# Designing a minibinder against the SIS domain of AgaS

The target was the SIS domain of AgaS, a D-galactosamine-6-phosphate deaminase from Shewanella sp. The site was a mostly helical surface, with nonpolar side chains bordered by charged residues and loops.

Target sequence: LTERLADIRLQSEQPSKRVVFLGGGPLKAIAQEAALKYLELTAGQVVSAFESPLGFRHGPKSLVDSHTQVLVMMSSDPYTRQYDNDLIQELKRDNQALSVLTLSEELLTGSSGLNEVWLGLPFILWCQILAIYKAIQLKVSPDNP

Starting design, a 63-residue minibinder: GIPLDIDELVKKLKKFMKDRGMSTSVLDFFYRYYKSNPDEEEPFIEVLKFAIELLEEFIEEIQ

Computed backbone of the complex, before any changes:
């Protein structure tokens, strides 16, 4: 079991009732796909939502409680990352979430400065593995696991 | 030394993802994006290799 797989598995073991995937710019579409697949693979046992960090601050941030896991897909773009960081710090100061997870370009060993578009593929794979681990733990059999 | 064939890497990753019930729509998007931006071959190969390696490890772990 690799260290990063162990991390994904550990995060899937959180007793969440709700997961919110956040991503800005091109990463918003990645967050949307992650939320859809999480909802599908858990057969709706975990409510899944997505939004941009900015949209989340202006809308459903009040949904965050001790049963809510928040996952932030951080941009590699310096300006966008400032908003990502601002939200992450706010969520940590509020201390209401079950957990606040971050994915960043550091996921890719020896890589830096990748255009944020390309981060979407590693991020979606990480998130879909998370969803599969969660489905296994919930004993959800999607016709054939 | 010519790098690995991107088409083969995409095909391999797509098969791994489909076999596990994963959505491939994001992979399909990046493949189309690469075709429109061929100068970005190196970053695409980088993320493909990462994805394949991680998924291979995952498949081995859960079997």
């Amino acid at each position: 079991l690799t260290e990063r797989l162990a991390d994904i598995r550990l995060q899937s073991e959180q007793p969440s009732k709700r997961v919110v995937f956040l991503g800005g710019g091109p990463l918003k579409a990645i967050a949307q796909e992650a939320a859809l697949k999480y909802l599908e693979l858990t057969a709706g046992q975990v409510v899944s939502a997505f939004e941009s960090p900015l949209g989340f601050r202006h809308g459903p941030k009040s949904l965050v409680d001790s049963h809510t896991q928040v996952l932030v897909m951080m941009s590699s773009d310096p300006y966008t990352r400032q908003y990502d960081n601002d939200l992450i710090q706010e969520l940590k100061r509020d201390n209401q979430a079950l957990s606040v997870l971050t994915l960043s370009e550091e996921l890719l060993t020896g890589s830096s400065g990748l255009n944020e578009v390309w981060l979407g593929l590693p991020f979606i794979l990480w998130c879909q593995i998370l969803a599969i681990y969660k489905a296994i733990q919930l004993k959800v059999s999607p016709d054939n696991p | 030394g010519i790098p690995l064939d991107i088409d083969e890497l995409v095909k391999k990753l797509k098969k791994f993802m489909k076999d596990r019930g994963m959505s491939t729509s994001v992979l399909d998007f990046f493949y189309r994006y690469y075709k429109s931006n061929p100068d970005e071959e190196e970053p695409f190969i980088e993320v493909l290799k990462f994805a394949i390696e991680l998924l291979e490890e995952f498949i081995e772990e859960i079997q």

All structures and binding effects described here were computed, and none was measured. Each round made replacements in the current lead, the best binder design up to that point.

## Round 1

Leucine 27 was changed to histidine and leucine 54 to glutamate, and predicted target engagement fell relative to the starting design. Binder Leu54 had rested against target Leu5, Leu125 and Ile129. Glutamate formed a salt bridge with target Arg4 but lost Ile129, while histidine largely gave up target Leu121. Placing polar groups against nonpolar surface probably cost more than the salt bridge returned. Both replacements were discarded.

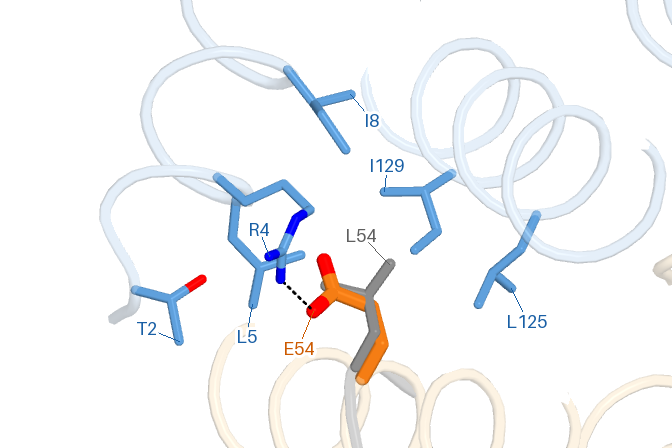
Leucine 54 to glutamate near target Arg4, Leu5, Leu125 and Ile129, with the old side chain gray, the new one orange and target residues blue. The close-ups each come from a single predicted structure, whose polar contacts are dashed; some don't hold up in repeat predictions, and the text doesn't count them.

## Round 2

Swapping tyrosine 33 to isoleucine and glutamate 61 to aspartate left a binder predicted to be about as good. Isoleucine kept target Trp118 but lost Val117. The shorter aspartate preserved both the salt bridge to target Arg9 and the hydrogen bond to Tyr133. The starting design remained the current lead.

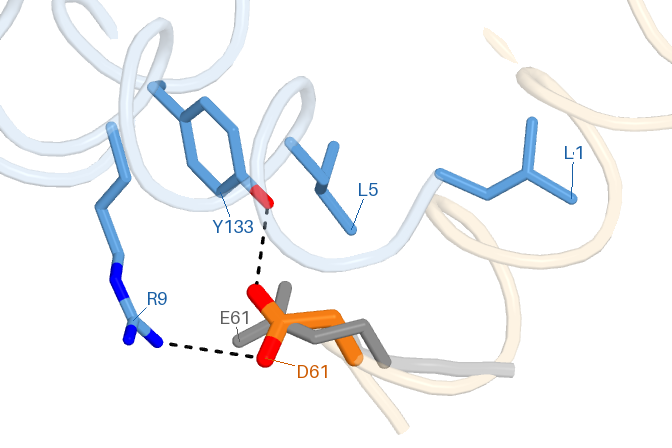
Glutamate 61 to aspartate, beside target Arg9 and Tyr133.

## Round 3

With glutamate 53 changed to tryptophan and glutamate 61 to tyrosine, the design was predicted to bind far worse. Binder position 53, previously without a steady partner, now touched target Leu1. Position 61 exchanged its polar bonds to target Arg9 and Tyr133 for contact with Thr2 and Leu5. Bulky rings may have suited this edge poorly, but neither replacement was tested alone. Both were dropped.

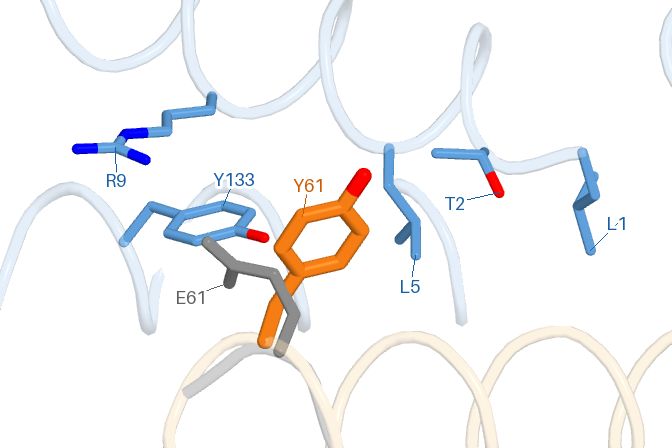
Glutamate 61 to tyrosine, with target Thr2, Leu5, Arg9 and Tyr133.

## Round 4

Here phenylalanine 30 to tyrosine and phenylalanine 50 to tyrosine kept predicted binding steady. Binder Tyr30 added hydrogen bonds to the backbone of target Val117 and Gly120, while binder Tyr50 lost target Arg4. A hydroxyl must give up water to bond at an interface, which may explain the lack of gain. The current lead stood.

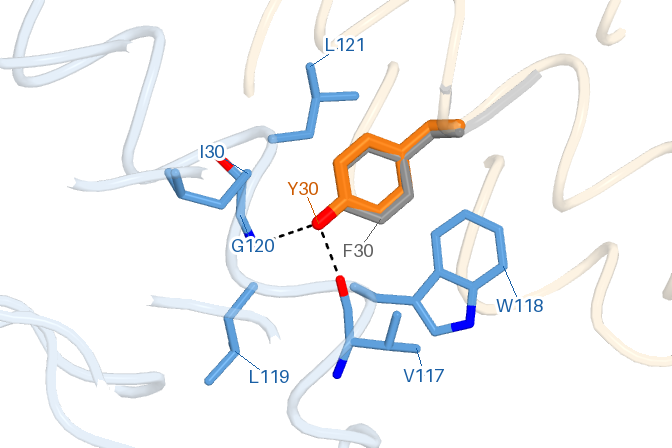
Phenylalanine 30 to tyrosine, with target Val117, Trp118, Gly120 and Leu121.

## Round 5

The effect of phenylalanine 30 to leucine and glutamate 46 to arginine was improved predicted engagement. Leucine retained target Val117, Trp118 and Leu121, and the target's Gly120 now met binder Val26 instead. Arginine stayed against target Leu114 but lost the hydrogen bond to Ser111.

These contacts did not clearly explain the gain. Reversing the charge may have suited the acidic Glu105 of the target, although no salt bridge appeared in this model. Both replacements were carried forward in the new lead.

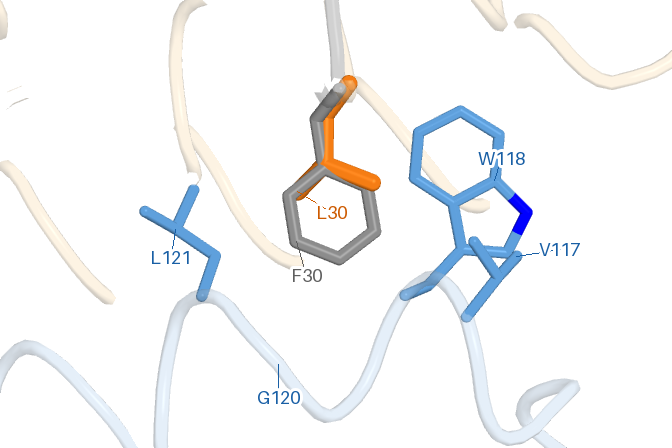
Phenylalanine 30 to leucine, with target Val117, Trp118, Gly120 and Leu121.

## Round 6

Swapping phenylalanine 44 to tyrosine and phenylalanine 50 to arginine left modelled affinity about the same. Binder position 44 still lay against target Trp118. Arginine gave up target Arg4, Leu108 and Pro122 but hydrogen-bonded to the backbone of Thr109. That bond, and new ones from binder Tyr33 and Glu40 to target Asn115, may have offset the lost packing. Neither replacement was kept.

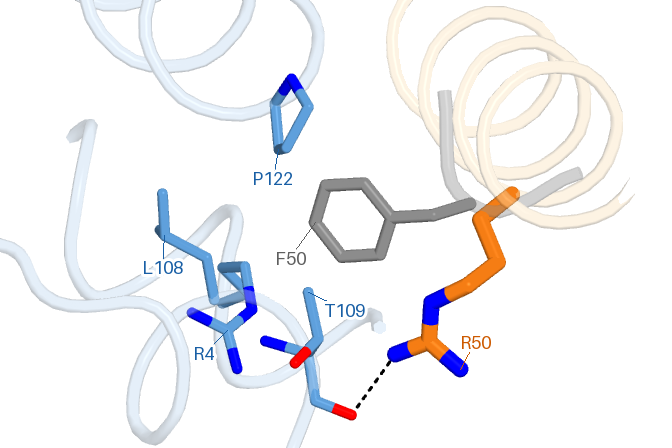
Phenylalanine 50 to arginine, among target Arg4, Leu108, Thr109 and Pro122.

## Round 7

When alanine 51 was changed to glycine and leucine 54 to phenylalanine, the design was predicted to bind better. The ring kept target Leu125 and Ile129, lost Leu5, and reached Arg4, Ile8, Leu108 and Trp126. Glycine surrendered alanine's contact with target Leu121.

The larger side chain probably filled this mostly nonpolar patch more completely, and glycine may have made room, but their contributions were not separated. Both joined Leu30 and Arg46 in the current lead.

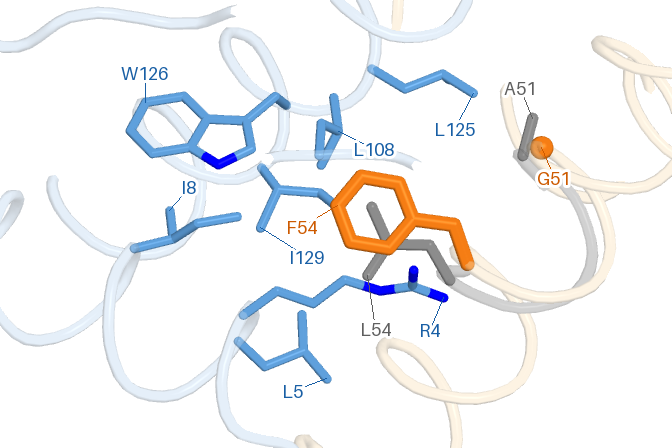
Leucine 54 to phenylalanine and alanine 51 to glycine, with target Ile8, Leu108, Leu125, Trp126 and Ile129.

## Round 8

Here leucine 27 to tryptophan and phenylalanine 54 to valine lowered predicted binding. Tryptophan touched target Leu121, as leucine had, but valine retained only target Arg4. The small side chain probably left the nonpolar patch uncovered, though added bulk at binder position 27 could also have mattered. The pair was rejected.

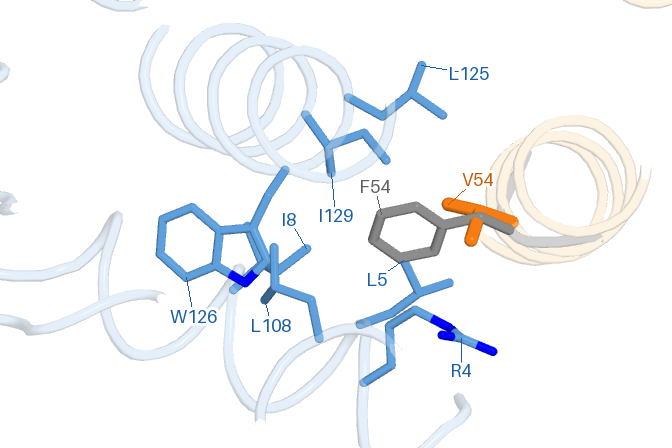
Phenylalanine 54 to valine, with target Arg4, Ile8, Leu108, Leu125 and Trp126.

## Round 9

After leucine 30 to valine and phenylalanine 44 to leucine, computed engagement was comparable to that of the current lead. Valine lost target Val117 and Leu121, but both smaller residues still met target Trp118, now joined by binder Tyr34. Keeping that tryptophan covered may have been sufficient. The current lead was retained.

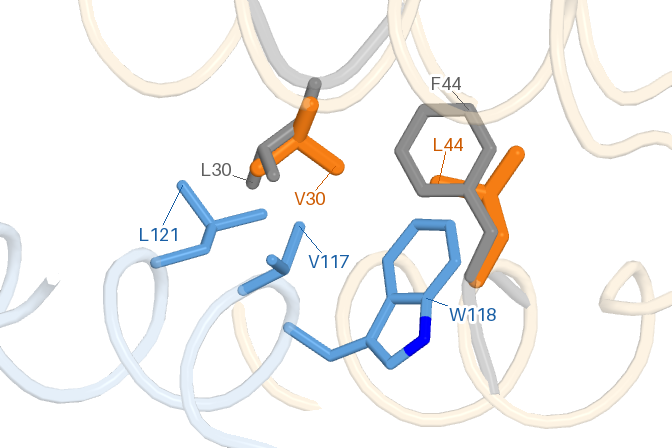
Leucine 30 to valine and phenylalanine 44 to leucine, near target Val117, Trp118 and Leu121.

## Round 10

Swapping glutamate 61 to valine and isoleucine 62 to methionine gave a binder of similar predicted strength. Valine touched target Leu5 and lost the bonds to Arg9 and Tyr133, while methionine settled against target Tyr133. The salt bridge thus seemed dispensable, at least alongside new nonpolar contact. Neither replacement was adopted.

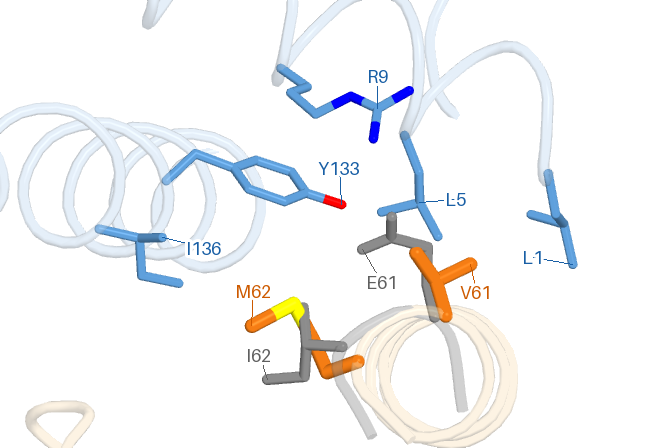
Glutamate 61 to valine and isoleucine 62 to methionine, near target Leu5, Arg9 and Tyr133.

## Round 11

With valine 47 changed to alanine and leucine 55 to valine, the design was expected to bind about equally well. Alanine held target Leu121 but lost Leu114, Trp118 and Pro122, and binder Val55 held target Leu125 but lost Ile129. The contacts did not explain why these losses were tolerated. The current lead stayed.

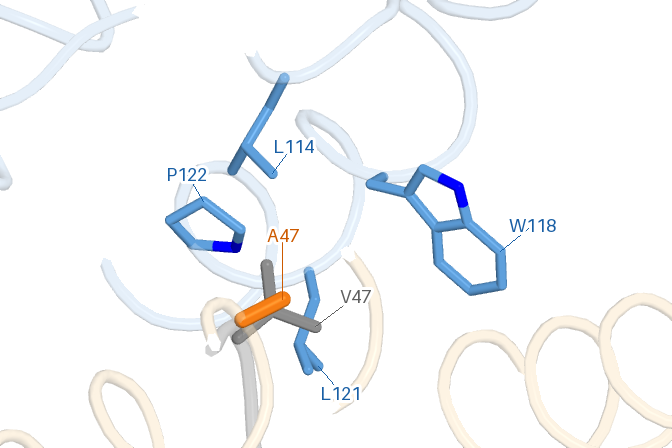
Valine 47 to alanine, with target Leu114, Trp118, Leu121 and Pro122.

## Round 12

Here arginine 46 to lysine and glutamate 53 to aspartate held predicted binding level. In the current lead, binder Arg46 by now formed a salt bridge with target Glu105 and a hydrogen bond with Ser111, and lysine reproduced both. Either acid at binder position 53 only grazed target Arg4. Conserving the charges apparently sufficed, and the current lead was unchanged.

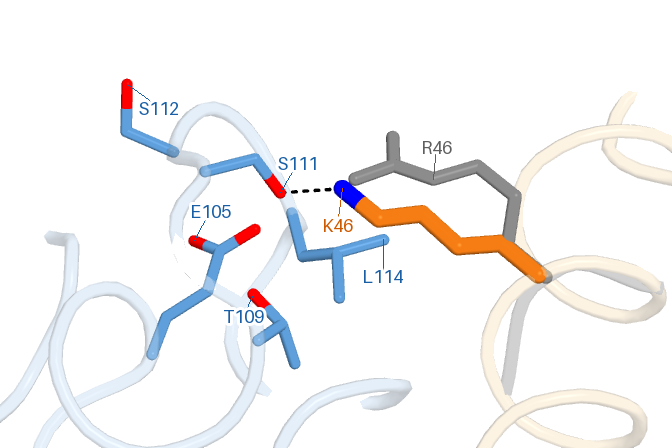
Arginine 46 to lysine, beside target Glu105, Ser111 and Leu114.

## Round 13

The effect of methionine 17 to tyrosine and phenylalanine 58 to tyrosine was reduced predicted engagement. Binder position 17 kept target Leu125, but position 58 lost target Leu5. In the binder's loop, Gly21 lost its backbone hydrogen bond to target Lys37, and Met22 lost target Ile129 and Ile132. The larger, more polar side chains may have displaced that loop. Both were discarded.

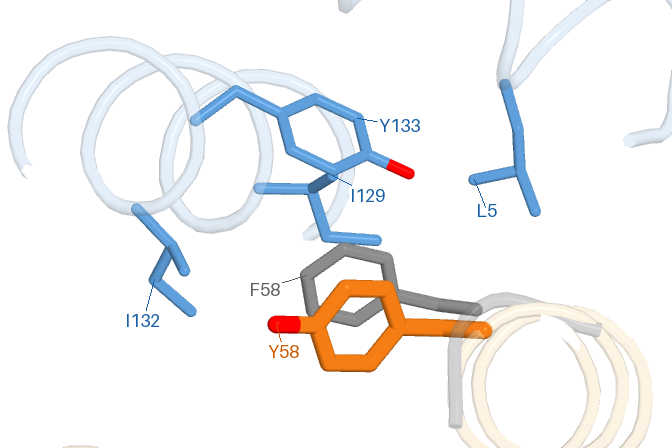
Phenylalanine 58 to tyrosine, among target Leu5, Ile129, Ile132 and Tyr133.

## Round 14

Swapping tyrosine 33 to isoleucine and glutamate 40 to tryptophan left predicted affinity much as before. Isoleucine again lost target Val117. The new tryptophan lay against target Asn115 and Trp118 but lacked glutamate's hydrogen bond to the latter, perhaps an even trade. The pair was not carried forward.

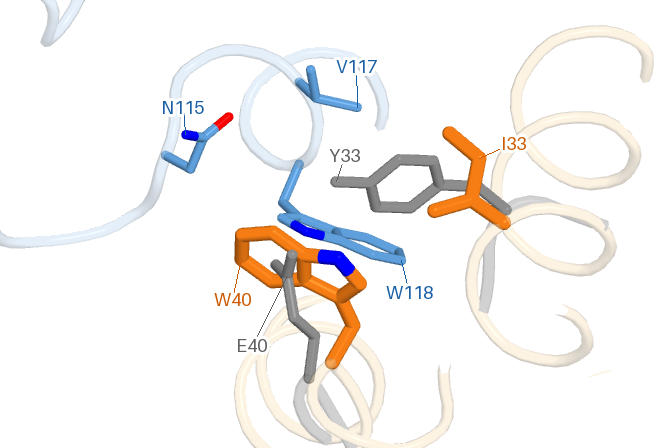
Glutamate 40 to tryptophan and tyrosine 33 to isoleucine, near target Asn115, Val117 and Trp118.

## Round 15

When arginine 20 was changed to glutamine and glutamate 40 to phenylalanine, the design was predicted to bind about as well. Binder position 20 only brushed target Ile132 in either form. Phenylalanine touched target Trp118 without a hydrogen bond, again suggesting that this bond was replaceable. The current lead stood.

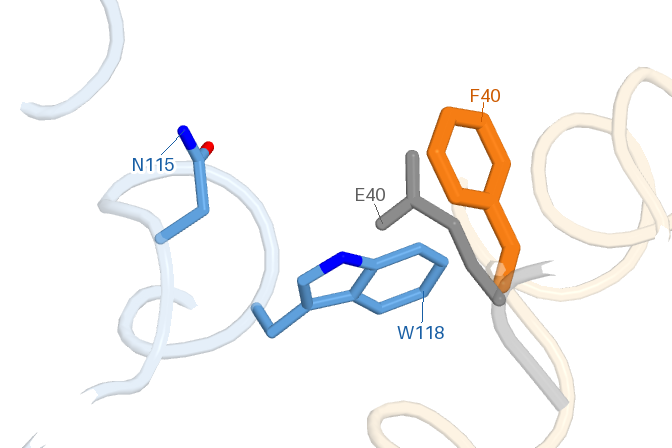
Glutamate 40 to phenylalanine, beside target Asn115 and Trp118.

## Round 16

Here leucine 30 to glutamine and glutamate 57 to aspartate kept computed binding steady. Glutamine traded packing against target Val117 and Leu121 for hydrogen bonds to the backbone of Val117 and Trp118. Aspartate lost target Thr2 and the salt bridge to Arg4. The new bonds may have compensated, but neither replacement was kept.

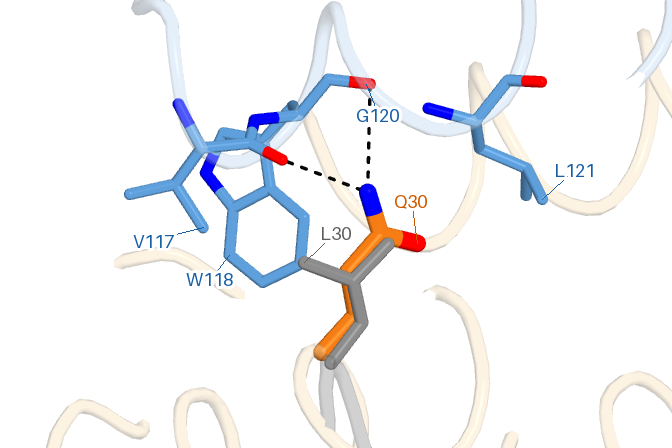
Leucine 30 to glutamine, with target Val117, Trp118 and Leu121.

## Round 17

After serine 25 to lysine and phenylalanine 58 to proline, predicted engagement was reduced. Lysine gained a salt bridge with target Glu33, but proline lost target Ile129, Ile132 and Tyr133 and scarcely reached Leu5. Binder Phe50, Phe54 and Leu55 also lost contacts. Proline cannot donate a backbone hydrogen bond, so it may have disturbed the binder's third helix as well as removing the ring. The pair was rejected.

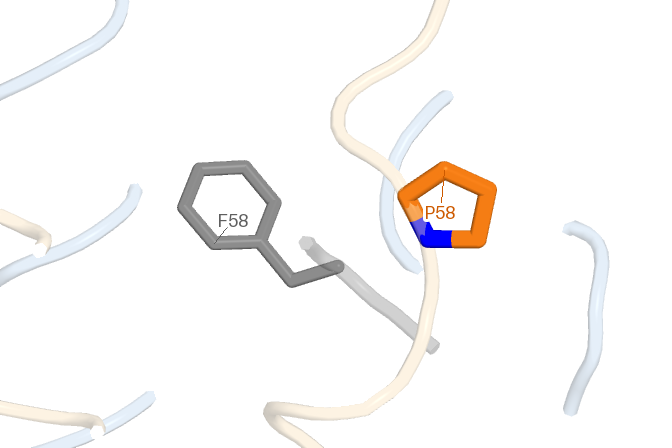
Phenylalanine 58 to proline, with the old binder superimposed on the new pose.

## The final design

The best design came from round 7 and carried phenylalanine 30 to leucine, glutamate 46 to arginine, alanine 51 to glycine and leucine 54 to phenylalanine. It was predicted to bind far better than the start, and its interface was modelled with confidence.

Final sequence: GIPLDIDELVKKLKKFMKDRGMSTSVLDFLYRYYKSNPDEEEPFIRVLKFGIEFLEEFIEEIQ

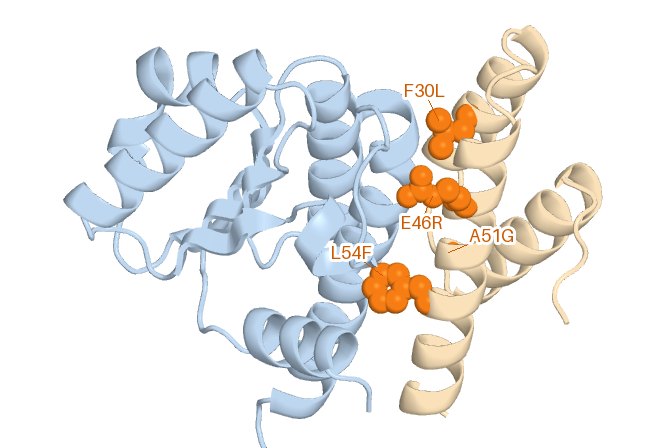
The final complex, with the target pale blue, the binder pale orange and side chains that differ from the start as orange spheres.

## What this target wants from a binder

The predictions favored large nonpolar side chains on the binder's third helix: Phe54, introduced alongside Gly51, against target Ile8, Leu108, Leu125 and Trp126, and Phe58 against target Leu5, Ile129, Ile132 and Tyr133. They also favored binder Leu30 paired with a positive charge at position 46, near target Glu105, where arginine and lysine served about equally. The binder's loop from Gly21 to Ser23 added packing and hydrogen bonds.

Binder positions 30, 33, 40 and 44 surrounded target Trp118 and accepted varied side chains, all of which kept contact with it. Extra hydrogen bonds there brought no evident predicted gain.

The predictions disfavored designs with glutamate or valine at binder position 54, histidine or tryptophan at 27, tyrosine or proline at 58, and especially tryptophan at 53 with tyrosine at 61. Because these replacements came in pairs, individual blame remained uncertain. Where nonpolar contact at 54 or 58 was given up, new salt bridges did not rescue predicted binding.